The target is an MgtE intracellular N domain-containing protein from Ectothiorhodospira.

Target sequence: MTRIINHMGRLMNQVLRTLESPARPPAESYPVAEAIRRGDFGSARLNFLKLPRQSQIRMLQTMDQSAIRRLTLGLPDTTLAHLCAQGPAPLGKTIVGALPEGRRRGVSLMCEQHRRQHS

Starting nanobody, numbered sequentially along its chain: QVQLQESGGGTVQPGGSLKLSCSAAPESASSIKAMGWFRQAPGQEREFVAGIRSNFGVTYYADSVKGRFTISRDNAMNAVYLQMNSVKAEDTAVYYCAAQRRFSFFLREEDFDYWGQGTQVTVSS

Predicted starting complex, target first:
Amino acid sequence: MTRIINHMGRLMNQVLRTLESPARPPAESYPVAEAIRRGDFGSARLNFLKLPRQSQIRMLQTMDQSAIRRLTLGLPDTTLAHLCAQGPAPLGKTIVGALPEGRRRGVSLMCEQHRRQHS
Amino acid sequence: QVQLQESGGGTVQPGGSLKLSCSAAPESASSIKAMGWFRQAPGQEREFVAGIRSNFGVTYYADSVKGRFTISRDNAMNAVYLQMNSVKAEDTAVYYCAAQRRFSFFLREEDFDYWGQGTQVTVSS
């Protein structure tokens, strides 16, 4: 009981920190945000891959379409499929839609497979 | 150039409700990345109240208003609304609508490019 309550308290604090005003990203997201501001999407992707999955999804949801496309084009298809499967449906559609035609079918299929395994 | 027009300000009793509206000119709506509300009480710095991003509709609230205020938007991001419920004396301020055209991960005062003229909200018994 106490461990579950403390874990829920930590999760609530993380959510509040992300959603609080001024809207300041968590410290772990700063290297990604700064790299994107500089236009350095190589560094942005390296730092993005270090984030926990839920932080990756939340960060993508704050981004505009152009930044999402530039970031996700350079990520592995397996990573994109997990983001598509675990994030909200509109985000998955944006991720897949940003890909060149040759990558879309493979990522979409893996996304559907992961959704069946995790839902 | 984005022009913002607030409306809905006025006097309300403690515990009451008020709805603020802010509209942007239609030609600029598609370029807006986020909209928000800030407020400034006499002798204080302007502070963030609520914000909403256009791409996925993610919302943000200051701790002091969570659970009492709700930000919403129309589909084209032409307008944003602030529903103020359970208002308190501390909510008395000039409320400013703001719009972000250049994308930023932050919704700080300096991250908004365009500002309305402000609308007074007064909470008094």

Every structure and outcome described here is a computed prediction, and none has been measured.

Q: What happens if the nanobody takes F56G in CDR2, with F103W and F105L in CDR3?

A: Computed binding goes down sharply. In the starting design, binder F56 rests against target Q61, I68, P90, L91 and T94, while the two CDR3 rings flank target M63. The mutant cannot be placed reliably on the target, and no single substitution can be blamed.

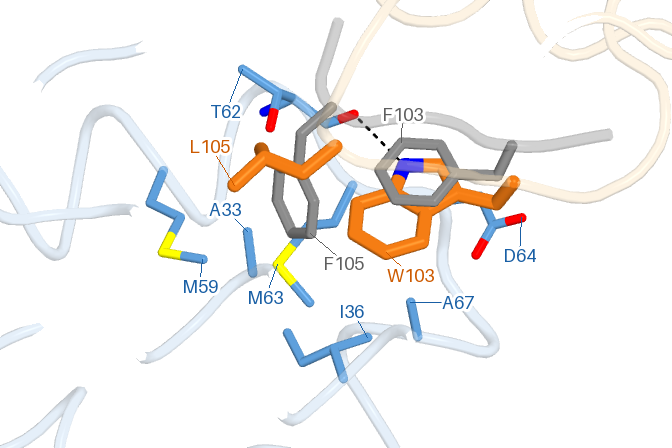
F105L and F103W near target A33, I36, T62 and M63, with old side chains gray, new ones orange and target residues blue. Here and below, any dashes link polar atoms that lie close in one sampled model; the description keeps to bonds found in a majority of the models.

Q: What about F105L paired with F106G?

A: The pair is predicted to be deleterious. The binder shifts, and L105 reaches target P25, S29 and Y30 but gives up I36 and M63. Glycine only grazes the target loop where the F106 ring lay. Either substitution could be responsible.

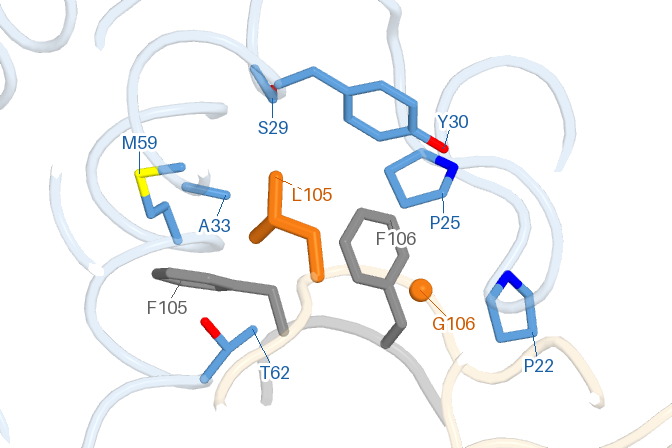
F105L and F106G near target P25, S29, Y30 and A33.

Q: How does F103L fare alone?

A: It brings a large predicted loss. The original ring lies across target T62, M63 and D64, and with leucine no dependable binding mode emerges. Hydrophobicity alone seems insufficient here, perhaps because the site needs a broad, flat side chain.

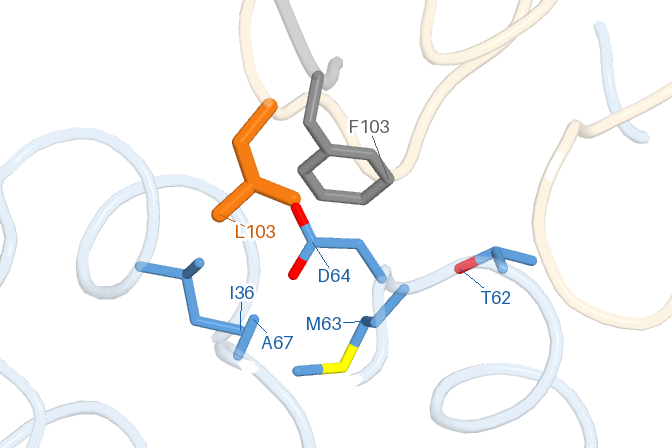
F103L beside target T62, M63 and D64.

Q: Suppose F105L comes with R108T and E109P?

A: Computed binding goes up, making this mutant the running best. L105 sits against target P25, A33 and M59, and binder F103 gains target I36 and A67. T108 meets target R24, whereas arginine only brushed target P22. Position 109 makes no lasting contact before or after, though proline may stiffen the loop. All three substitutions carry forward.

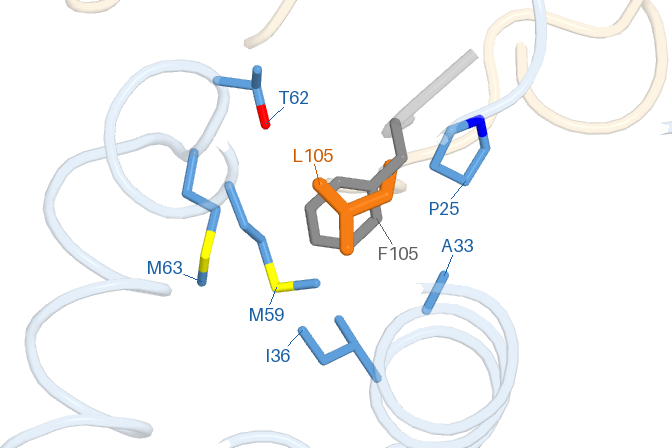
F105L among target P25, A33, I36 and M59.

Q: What does L105I do to this new running best?

A: The predicted effect is negative. Isoleucine keeps leucine's partners and adds target T62, but the neighboring binder rings lose target A67 and E34. Branching close to the backbone may disturb how the loop sits.

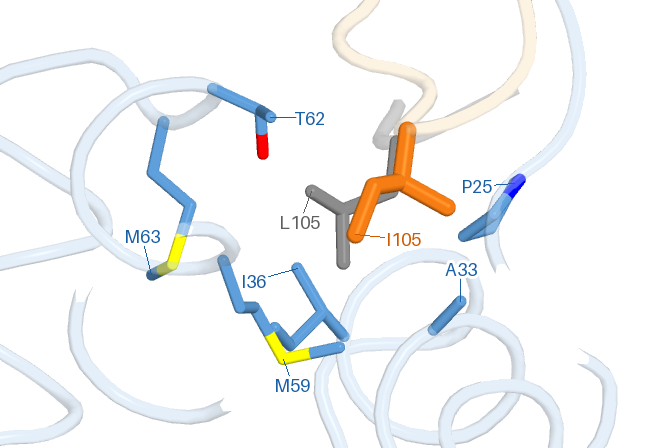
L105I among target P25, A33, M59 and T62.

Q: And T108N?

A: It is computed to be strongly unfavorable. Asparagine leaves target R24 to touch R17 and hydrogen-bond with S21. Meanwhile binder F103 loses target I36, and binder L105 loses target P25 and M59. The new hydrogen bond apparently cannot repay the lost hydrophobic packing.

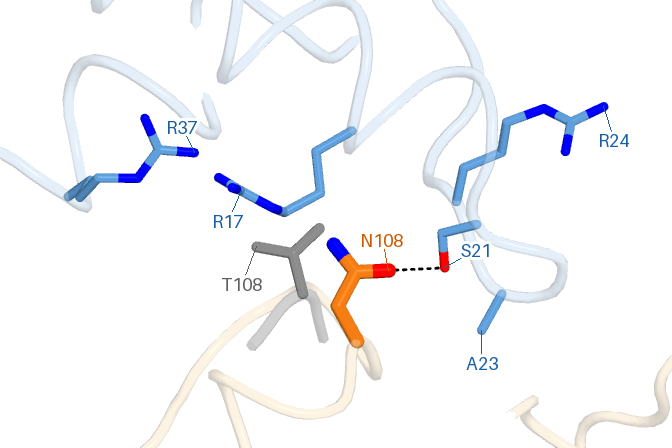
T108N near target R17, S21 and R24.

Q: What if T108R restores the original residue?

A: Computed binding falls steeply. Arginine finds no stable partner, binder F106 loses target E34 and R37, and binder D111 loses its salt bridge to R37. This reversal shows that T108 matters to the running best, plausibly because a compact, neutral residue fits beside target R24 better than a long, positive one.

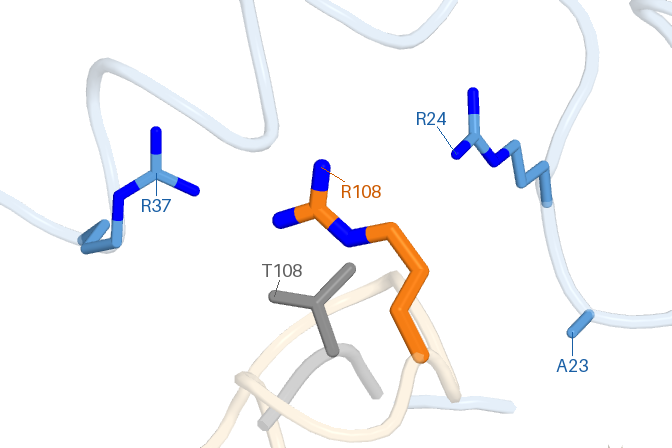
T108R near target A23, R24 and R37.

Q: How do F103L and D111Y behave together?

A: The predicted loss is large, and the mutant has no convincing placement. It gives up both the ring that touched target I36, T62, M63 and A67 and the charge that paired with target R37. Given its earlier result, F103L may be explanation enough.

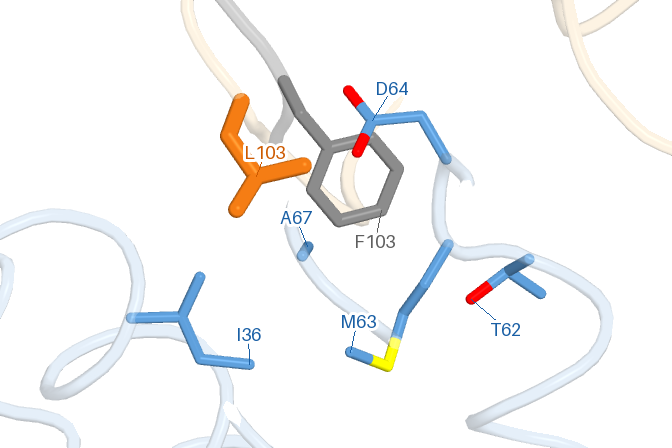
F103L near target I36, T62, M63 and A67.

Q: What follows from F56Y with L105V?

A: The combination is predicted to be highly deleterious, leaving the binding mode uncertain. Tyrosine adds a hydroxyl to a ring that faced target Q61, P90 and L91, and valine shortens the side chain that reached target P25, A33 and M59. Either could spoil a largely nonpolar fit.

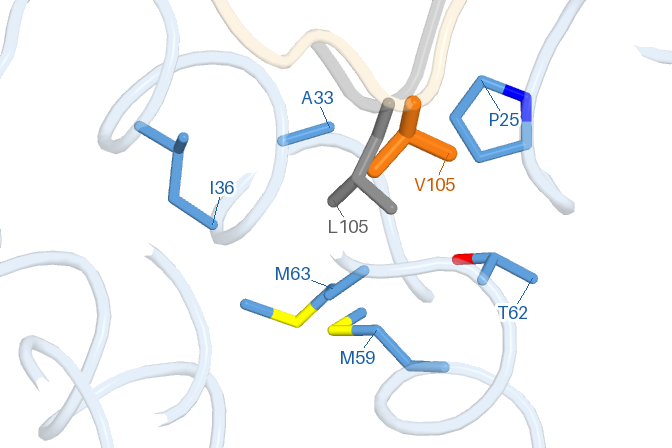
L105V, laid onto the earlier design's pose, near target P25, A33 and M59.

Q: And L105G by itself?

A: Computed binding drops a long way, and no reliable complex is found. Glycine offers nothing to fill the space between target P25, A33 and M59, and it probably loosens the loop as well.

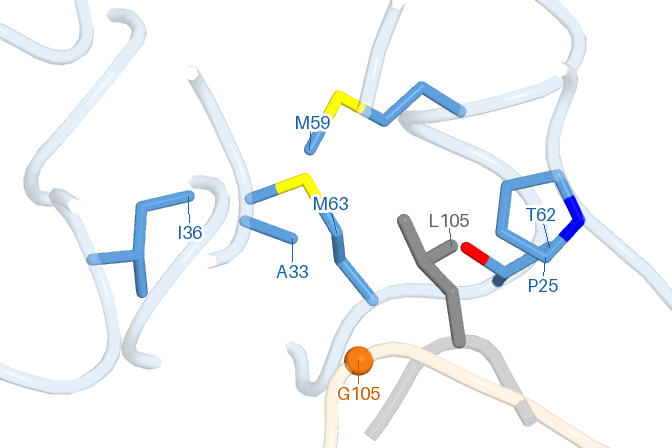
L105G among target P25, A33 and M59.

Q: What does F103W do alone?

A: It gives a predicted gain and joins the running best. The binder shifts, and tryptophan lies against target A33, I36, R37 and M63. Its backbone hydrogen-bonds to target R37, and it also bonds to the backbone of target T62. Indole offers a wider face and an NH donor that phenylalanine lacks, which may explain the gain. The same substitution was in the first mutant, so a group's result need not apply to each member.

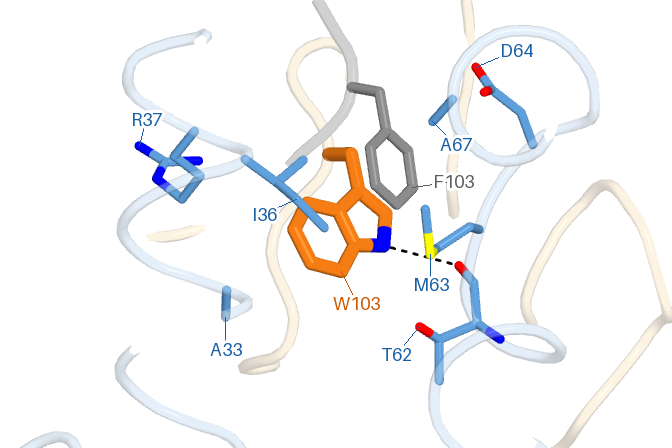
F103W among target A33, I36, R37, T62 and M63.

Q: What if F56L and F106G replace two rings at once?

A: The predicted effect is positive, and both enter the running best. L56 keeps target P90 and L91 while releasing Q61, I68 and T94. G106 merely skims target A23 and P25, where phenylalanine touched R17, S21, P25 and Y30. Elsewhere, binder F48, N55 and L105 gain target A23, Q65 and T62, respectively. Less bulk may let those residues settle, but neither substitution can be credited alone.

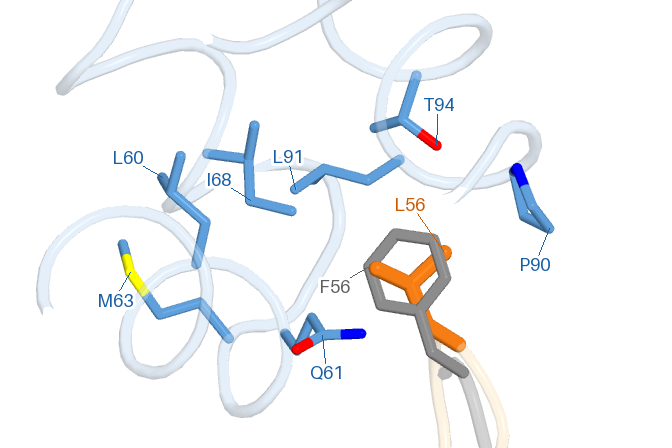
F56L near target Q61, I68, P90, L91 and T94.

Q: Where does W103V lead?

A: To a large predicted loss, with no trustworthy placement. Valine is presumably too small to span target A33, I36, R37 and M63, and its side chain cannot hydrogen-bond to target T62. Like leucine, it points to a preference for an aromatic ring.

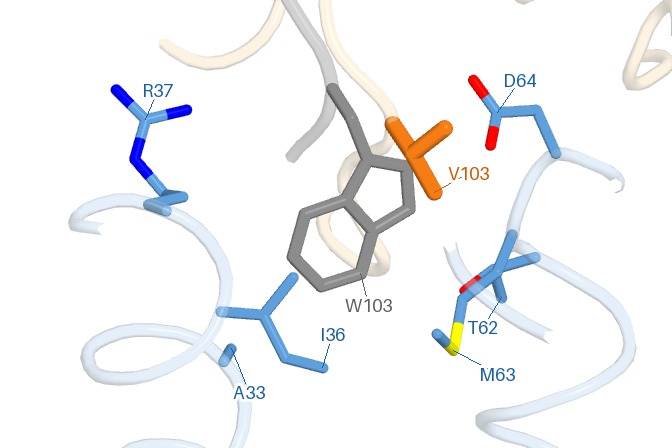
W103V, laid onto the earlier design's pose, near target I36, R37, T62 and M63.

Q: How about N55R in CDR2?

A: It is computed to be unfavorable. Arginine still touches target D64 and Q65 but loses asparagine's hydrogen bond to the backbone of target M63, and binder L56 slips off target L91. A well-placed short polar group seems worth more than a positive charge near D64.

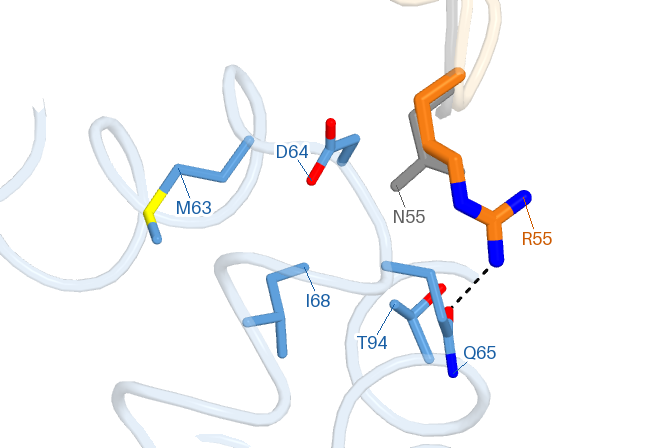
N55R beside target M63, D64 and Q65.

Q: What comes of combining L56T, R102Q and L107G?

A: Computed binding goes far down, and the complex cannot be modelled with confidence. Glutamine removes a like-charge pairing with target R37, which might help in principle. However, threonine brings polarity to the contact with target P90 and L91, and glycine removes the side chain resting on target A23. These effects cannot be separated.

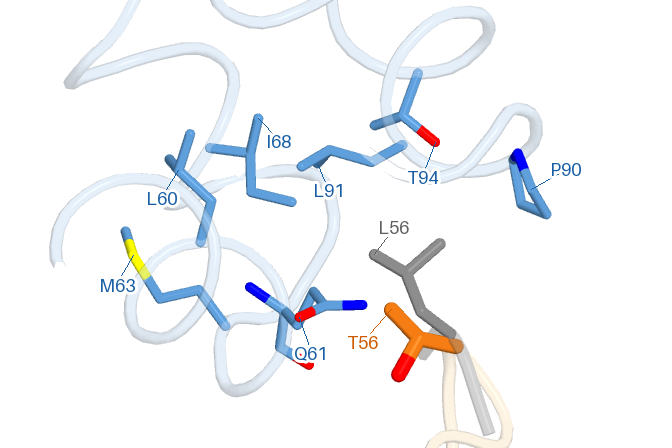
L56T, laid onto the earlier design's pose, near target P90 and L91.

Q: What is the effect of D111E?

A: A predicted loss. Aspartate has no persistent target contact in the running best, and glutamate only brushes target A23. The contacts do not explain this result.

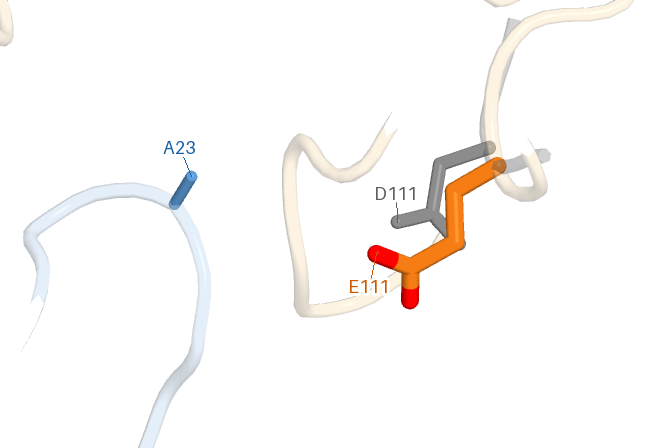
D111E near target A23.

Q: And L105K together with G106D?

A: The predicted effect is strongly negative, and no clear binding mode remains. L105 occupied a mostly nonpolar site formed by target P25, S29, A33, M59 and T62. Burying a charge there is probably costly, although the aspartate next door may contribute.

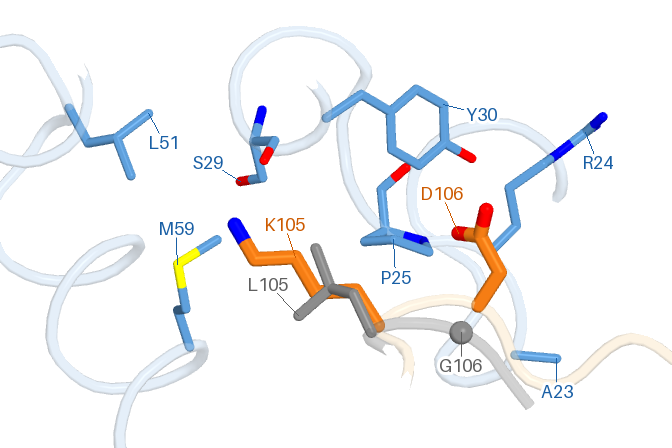
L105K and G106D, laid onto the earlier design's pose, near target P25, S29, Y30 and M59.

Q: What does G106I do?

A: Computed binding goes down. Isoleucine gains contact with target P25 and Y30, but binder L107 loses its backbone hydrogen bond to target A23, and binder F48 and L105 lose target A23 and T62, respectively. The added bulk seems to cost its neighbors more than it earns.

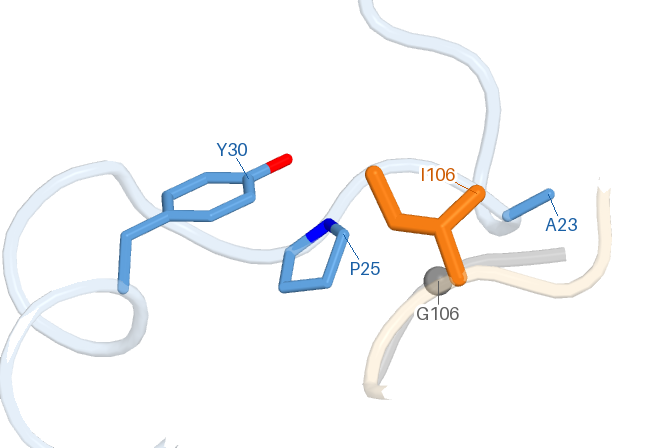
G106I near target A23, P25 and Y30.

The best design overall carries F56L, F103W, F105L, F106G, R108T and E109P. It shows a large predicted gain over the start, and its interface is modelled with confidence.

Final sequence: QVQLQESGGGTVQPGGSLKLSCSAAPESASSIKAMGWFRQAPGQEREFVAGIRSNLGVTYYADSVKGRFTISRDNAMNAVYLQMNSVKAEDTAVYYCAAQRRWSLGLTPEDFDYWGQGTQVTVSS

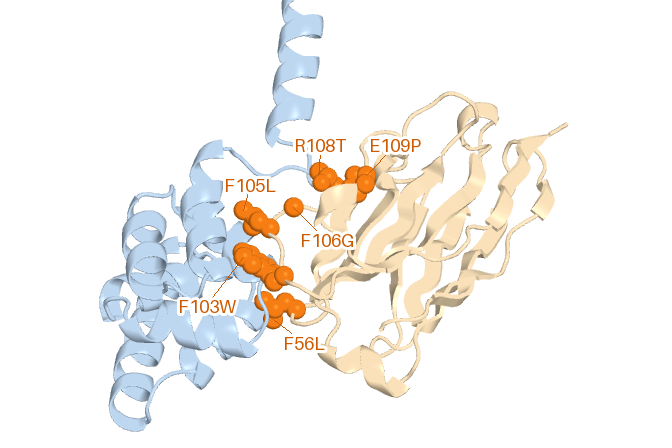
The whole final complex, with the target pale blue, the binder pale orange and side chains that differ from the start as orange spheres.

Against this target, the predictions favor an interface centered on CDR3. Binder position 103 does best with tryptophan, covering target A33, I36, R37 and M63 and hydrogen-bonding to T62. Position 105 suits leucine, lodged between target P25, A33 and M59. Along the target loop around A23, the favored arrangement is glycine at binder 106, a backbone hydrogen bond from L107 and threonine at 108. In CDR2, the predictions favor N55 bonded to the backbone of target M63 and a hydrophobic residue at 56 against target P90 and L91. Binder K33 forms a salt bridge with target D64 in both the starting and final designs, though no mutant tests it.

The predictions disfavor aliphatic residues at 103, isoleucine or glycine at 105, asparagine or arginine at 108, and arginine at 55. Charges at 105 and 106 also fare poorly as a pair, as do new contacts that come at the expense of the neighbors' packing or backbone hydrogen bonds.